User: The target is peptidyl-tRNA hydrolase.

Target sequence: MGISDWIKKVASAQVKQAIIVRTDLELGKGKLAGQVAHASVAGYRKVLSHFPDVARKWEEEGEKKVVLKISGEKAMLTLFEQAKDAGIPASLIHDAGLTQITPGTATCFSMGPWKEEEIDKLTSELKLL

Starting minibinder sequence: SQQDFEDLVPIAEEIFDLIDERGDELSFKQMVDALLGAIDIYMTDKRMAKQLKDVARDQYEYHKDDDHLTNAQKIIYAMEEMIFQVASQ

Computed backbone of the complex, before any changes:
């Protein structure tokens, strides 16, 4: 792919945020929604700090989000590390209000907002919540 | 602008050539310095040149201590953020 074509591809790239949620914790719907909202804001703040033009593109294009499910802490943390290894901004959320679960339990994490194609490489096998 | 996109082409060509020819011997700082120099040489719009240099410097600060990415990946991401800056104008 030539340089000019690469520049055009980057300039027109689709941007989304993926939020990966643990279903094994069986959180109530309100608590889960609150954790997803927390992950979305934390993800946006991180991208805005370091990649403001990506954050602005996402805002202008409607803040596309996908919420995906995963089962188990180990699986989620492995995917979180894969996002970091790929250079995708990622934000891990803990919920200190889970009294029946160890305080600080990791509940979800966000990838991005970021280039959709790069997020898809890591999340293609996951199902929507 | 269209001229800004056209000016990015020789900048990117110079950096990809640098990666291919000397990537194993240059630090990330040296690659960013080369990028800053290329922006000065090739950008016609000097206000945009200043903005793109600021982007490159910010990307240096963000990535300089990162141990997950190669120097080539870091400088490519810096150029991608520059492309997004031009696209937003």

Model: Every structure and outcome here is a model's prediction, with nothing measured in the lab.

User: What does Ile83→Trp do in the binder's helix 4?

Model: It is predicted to be severely damaging. Ile83 nestles against Trp6, Ile7, Val10 and Ala11 on a target helix. Tryptophan is probably too bulky for that hydrophobic patch, and the model cannot place the mutant reliably.

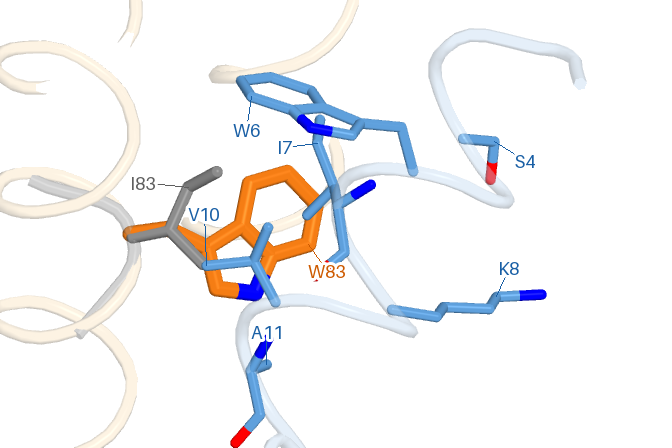
Ile83→Trp overlaid on the earlier pose, with the old side chain gray, the new one orange and target residues, including Trp6, Ile7, Val10 and Ala11, blue. Dashes in these pictures mark polar contacts in a single prediction; the description keeps to bonds found in a majority of the models.

User: And Phe16→Met, in helix 1?

Model: That substitution is predicted to be tolerated, and the baseline stays. Phe16 rests on the target's Ile3 and Trp6, whereas methionine only grazes Ile3, so the ring seems dispensable.

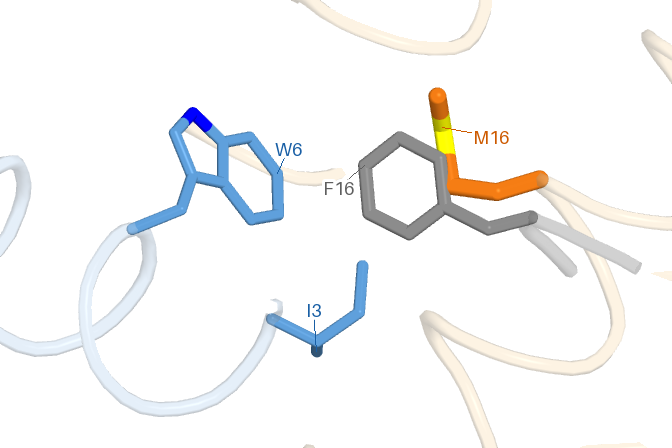
Phe16→Met beside target Ile3 and Trp6.

User: What about Leu8→Met in the same helix?

Model: It ranks level with the baseline and is not kept. Both hydrophobic side chains just brush the target's Ile7. Binder Val9 gains a contact with Ile7, to no evident benefit.

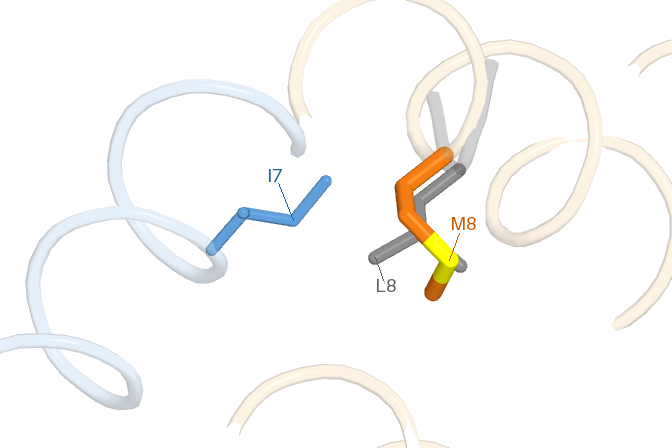
Leu8→Met near target Ile7.

User: How does Ile83→Tyr fare?

Model: By the model, this mutant is far less likely to bind. Isoleucine's fit against target Trp6, Ile7, Val10 and Ala11 gives way to an uncertain binding arrangement. Two large aromatics have now fared badly here, suggesting room for only a compact side chain.

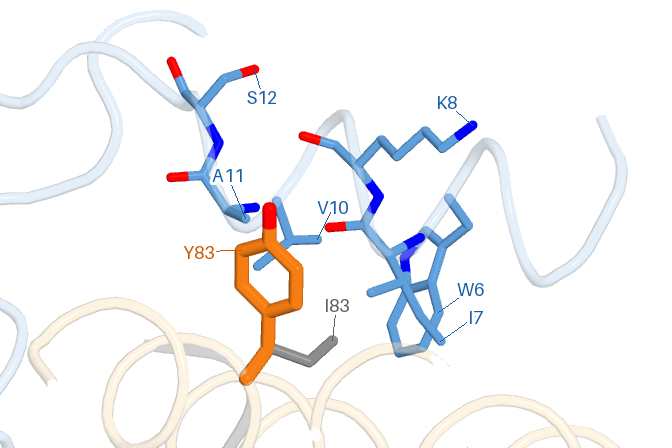
Ile83→Tyr overlaid on the earlier pose, near target Trp6, Ile7, Val10 and Ala11.

User: What if His68→Tyr, Glu80→Leu and Ser88→Asn come together?

Model: The mutant ranks far worse, with no dependable modelled complex. In the baseline, the binder's loop residue His68 touches target Lys84 and hydrogen-bonds to Asp85. On helix 4, Glu80 lies against target Trp6 and Val10 and forms a salt bridge with Lys115, while Ser88 hardly reaches the target. Losing those polar interactions could explain the drop, but no single substitution can be blamed.

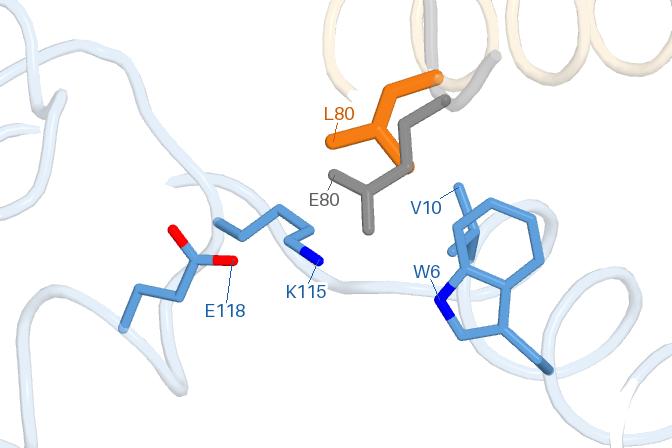
Glu80→Leu with target Trp6, Val10, Lys115 and Glu118.

User: And Glu80→Tyr alone?

Model: It is predicted to bind more weakly. Tyrosine still contacts target Trp6, Val10 and Lys115, but cannot form the salt bridge. That charge pair appears to be worth more than relief from the like charge of nearby target Glu118.

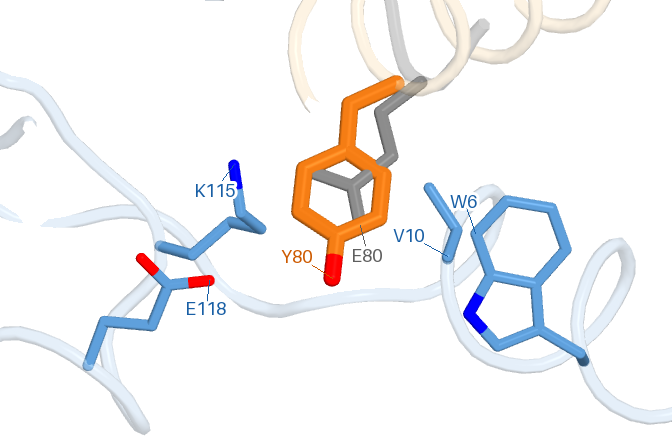
Glu80→Tyr among target Trp6, Val10, Lys115 and Glu118.

User: What happens with Gln85→Arg, also in helix 4?

Model: This mutant ranks far better and becomes the baseline. Glutamine simply leans on the target's Asp53; arginine keeps that contact and adds a salt bridge, the likely source of the gain. Elsewhere, binder His63 meets target His50, and binder Glu81 hydrogen-bonds to the backbone of target Val54. The binder's Phe5 and Tyr62 lose contact with target Ile7 and Phe51, respectively.

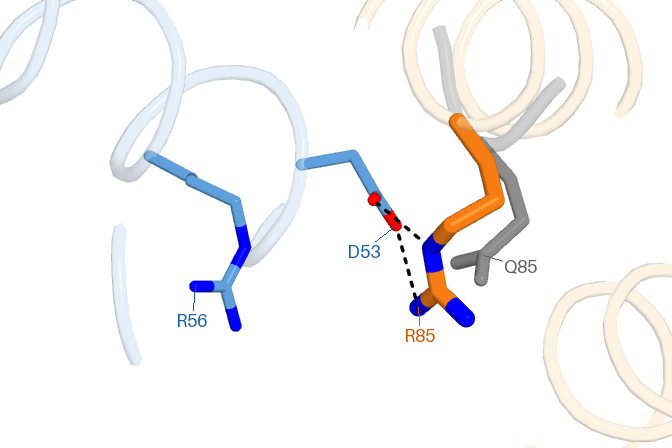
Gln85→Arg beside target Asp53 and Arg56.

User: What does Tyr77→Gly do on that helix?

Model: The prediction is that it is highly damaging. Tyr77 sits against target Phe51 and Trp114 and hydrogen-bonds to the backbone of Ala86. With glycine, the model finds no convincing placement, perhaps because the substitution both removes these contacts and loosens the helix.

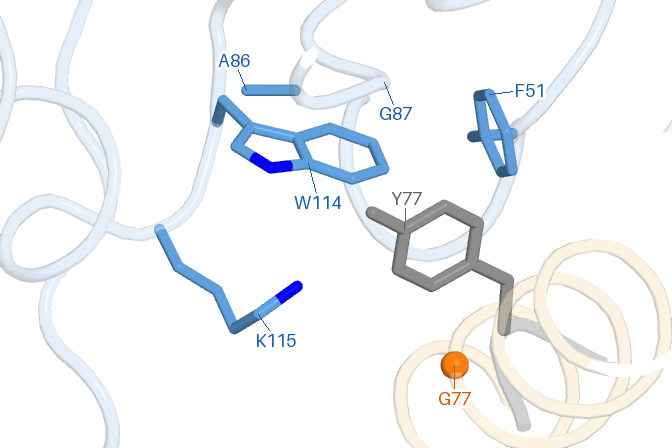
Tyr77→Gly overlaid on the earlier pose, near target Phe51, Ala86 and Trp114.

User: How about Glu13→Asp in helix 1?

Model: The ranking hardly moves, so the baseline stands. Aspartate keeps the charge but, being shorter, only skims the target's Ile3, where glutamate makes fuller contact.

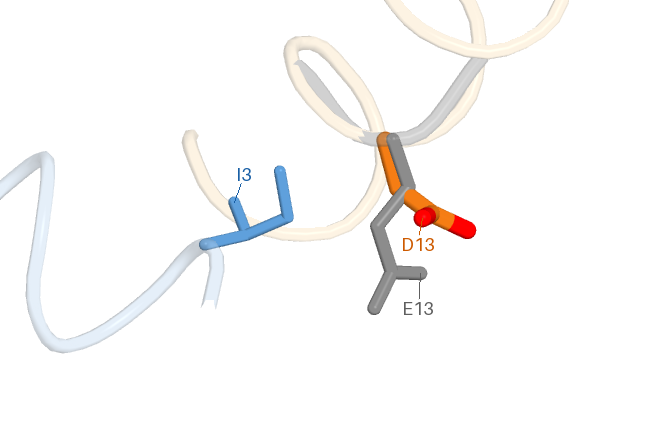
Glu13→Asp next to target Ile3.

User: And Tyr77→Arg?

Model: It is predicted to be advantageous, and joins Arg85 in the baseline. Arginine gives up target Phe51 but preserves the Trp114 contact and the hydrogen bond to Ala86's backbone. It also forms a salt bridge with target Glu118, which plausibly outweighs repulsion from Lys115. Several other contacts shift, with binder Phe5 and Tyr62 regaining their lost partners. Set beside glycine, this suggests the position needs reach and a hydrogen-bond donor more than a ring.

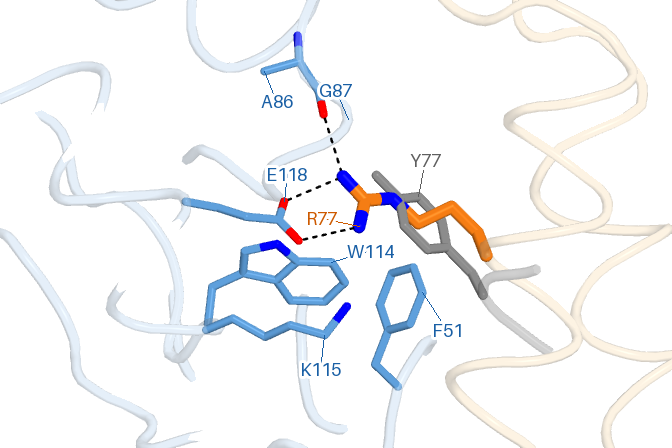
Tyr77→Arg with target Phe51, Ala86, Trp114, Lys115 and Glu118.

User: What comes of combining Arg85→Pro, Ala87→Gly and Ser88→Ala?

Model: Binding becomes far less likely, by the model, which cannot settle on a complex. Proline removes the salt bridge to target Asp53, and glycine removes the methyl group resting on target Ala11; Ser88 has little contact to lose. Proline and glycine may also destabilize helix 4, though this mutant cannot separate the effects.

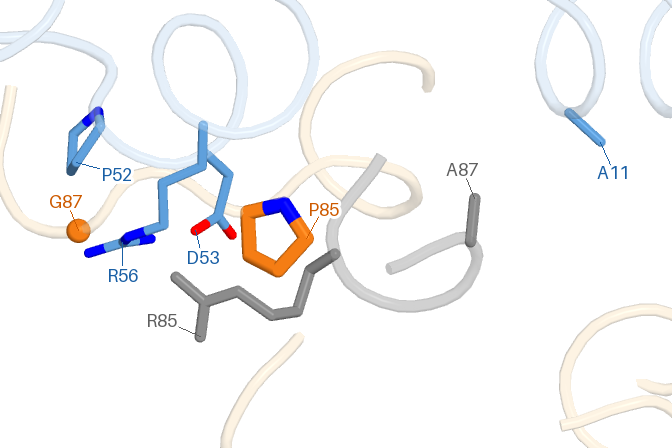
Arg85→Pro and Ala87→Gly near target Ala11, Pro52, Asp53 and Arg56.

User: What about Ser88→Ala by itself?

Model: It is predicted to be tolerated, but is not carried forward. Serine lightly brushes target Asp53 and Arg56, and alanine brushes only Asp53. The previous drop therefore probably involves the proline, the glycine or both.

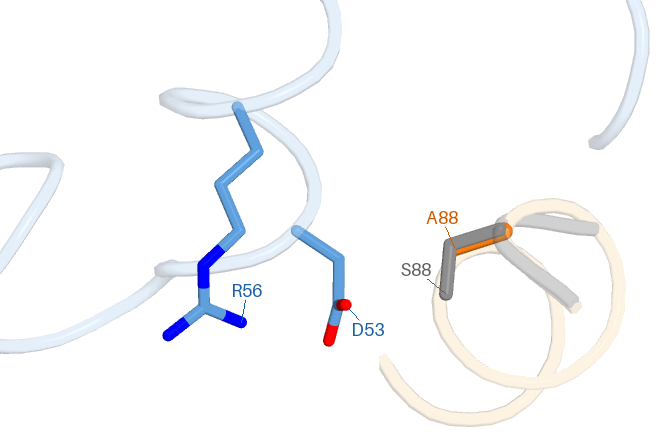
Ser88→Ala beside target Asp53 and Arg56.

User: How does Glu13→Asp fare with binder Arg77 in place?

Model: Again it ranks about the same, leaving the baseline unchanged. This time both acidic side chains lie against the target's Ile3, so the extent of that contact seems to matter little.

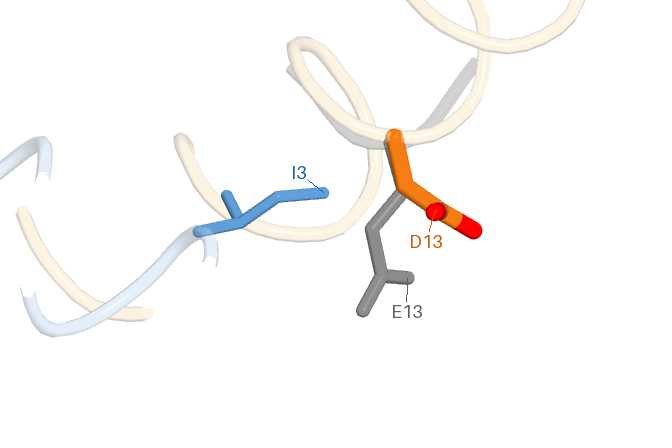
Glu13→Asp alongside target Ile3.

User: And Ala12→Leu, next door?

Model: By the model, binding is about as likely as before, and alanine stays. Ala12 scarcely reaches target Ile3 and Trp6, while leucine settles against both and against Ile7. Binder Ile76 also gains contact with target Trp6, as binder Leu8 loses target Ile7. The contacts do not explain why the added hydrophobic packing brings no gain.

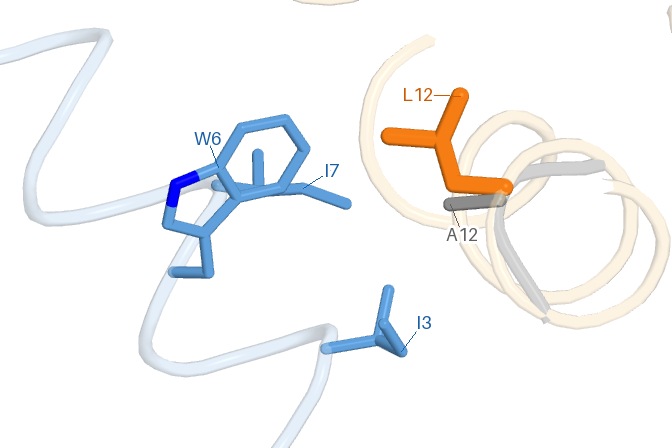
Ala12→Leu with target Ile3, Trp6 and Ile7.

User: What does Gln59→Thr do in helix 3?

Model: Weaker binding is predicted. Gln59 hydrogen-bonds to the backbone of target His50 and rests against Phe51. Threonine, probably too short, makes no lasting contact. Binder Glu81 also loses its hydrogen bond to the backbone of target Asp53, and binder Phe84 loses target Val10.

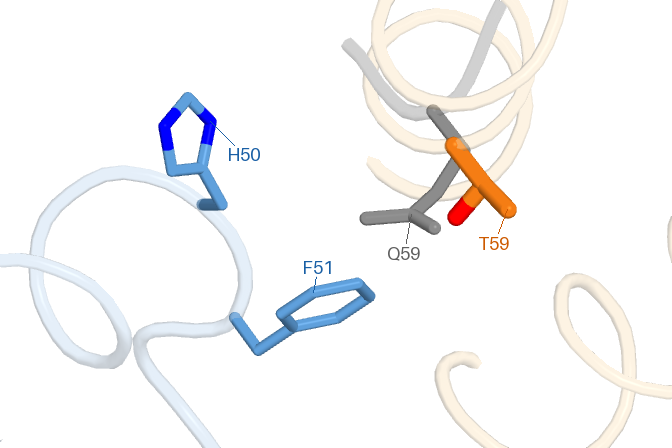
Gln59→Thr near target His50 and Phe51.

User: What about Glu13→Asp, Glu81→Ala and Ser88→Ala together?

Model: This mutant is predicted to bind more tightly, and all three substitutions enter the baseline. Asp13 retains target Ile3, and Ala88 now rests on target Asp53. In helix 4, Ala81 keeps the contact with target Phe51, giving up a hydrogen bond to Asp53's backbone but also removing a negative charge beside that aspartate. Since the other two substitutions are neutral singly, relief of repulsion is a reasonable inference, although no mutant tests Glu81→Ala alone.

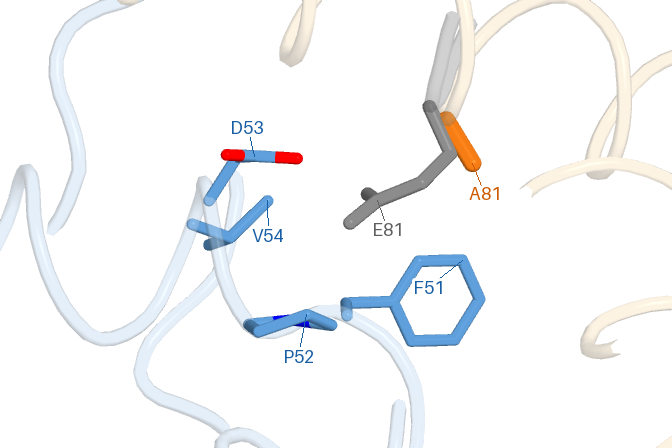
Glu81→Ala with target Phe51, Pro52, Asp53 and Val54.

User: And Asp13→Glu with Ile41→Lys and Asp66→Asn?

Model: The combination ranks about the same and is not kept. Either acid at position 13 touches target Ile3. Binder positions 41, in helix 2, and 66, in a loop, have no consistent contact with the target before or after.

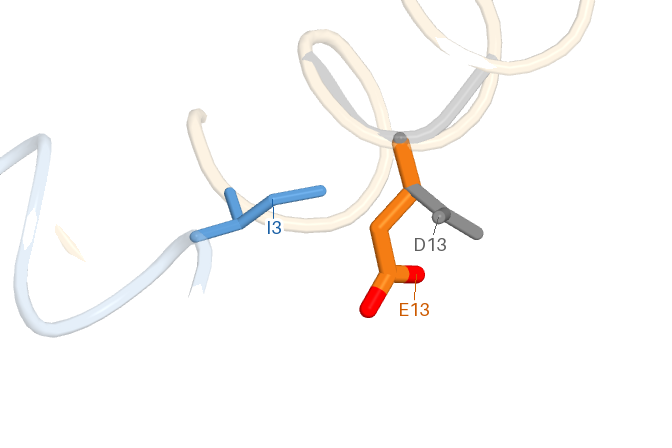
Asp13→Glu next to target Ile3.

User: How does Arg85→Lys compare?

Model: It is predicted to be tolerated, with arginine remaining in the baseline. Lysine preserves the packing and salt bridge with target Asp53, though it comes near the like charge of target Arg56. Positive charge seems to be what counts here.

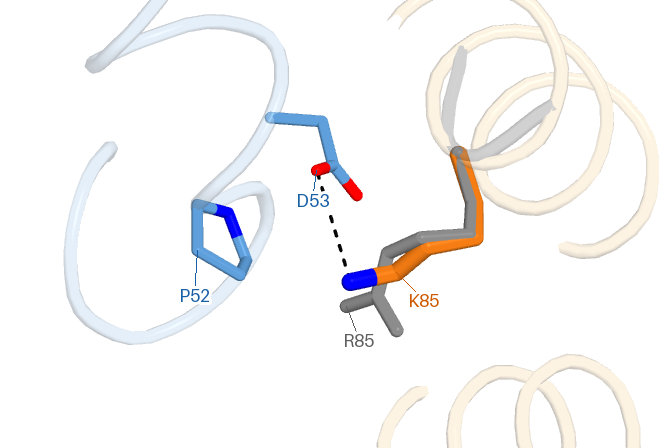
Arg85→Lys beside target Pro52 and Asp53.

User: Which design ranks best overall?

Model: The one carrying Glu13→Asp, Tyr77→Arg, Glu81→Ala, Gln85→Arg and Ser88→Ala. It ranks far better than the start, and its interface is predicted with confidence.

Final sequence: SQQDFEDLVPIADEIFDLIDERGDELSFKQMVDALLGAIDIYMTDKRMAKQLKDVARDQYEYHKDDDHLTNAQKIIRAMEAMIFRVAAQ

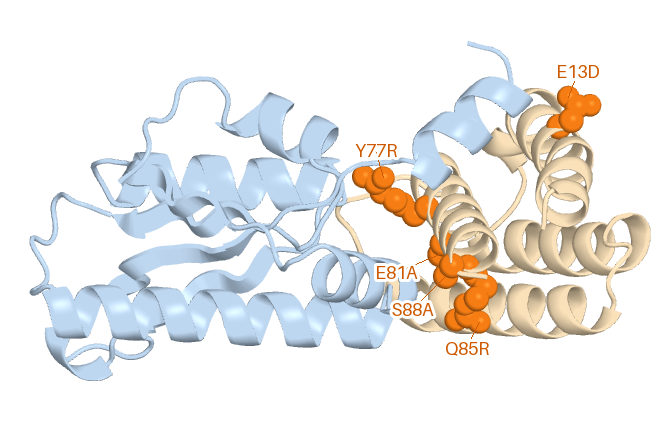
The final complex, with the target pale blue, the binder pale orange and side chains that differ from the start as orange spheres.

User: What does this target want from a binder?

Model: The predictions favor an interface carried mainly by the binder's helix 4. Position 83 suits a compact hydrophobic residue, isoleucine, against target Trp6, Ile7, Val10 and Ala11. Around it, they favor complementary charges: arginine or lysine at 85 for target Asp53, glutamate at 80 for target Lys115, and arginine at 77 for target Glu118 and the backbone of Ala86. Helix 3 contributes a glutamine at 59, long enough to reach the backbone of target His50. A small, uncharged residue at 81 may help, though that evidence comes from a combined mutant.

The substitutions tried singly in helix 1 and at 88 make little difference. The predictions argue against large aromatics at 83, trading away the salt bridge at 80, shortening the side chain at 59 and glycine at 77, and probably against helix-breaking residues near the end of helix 4.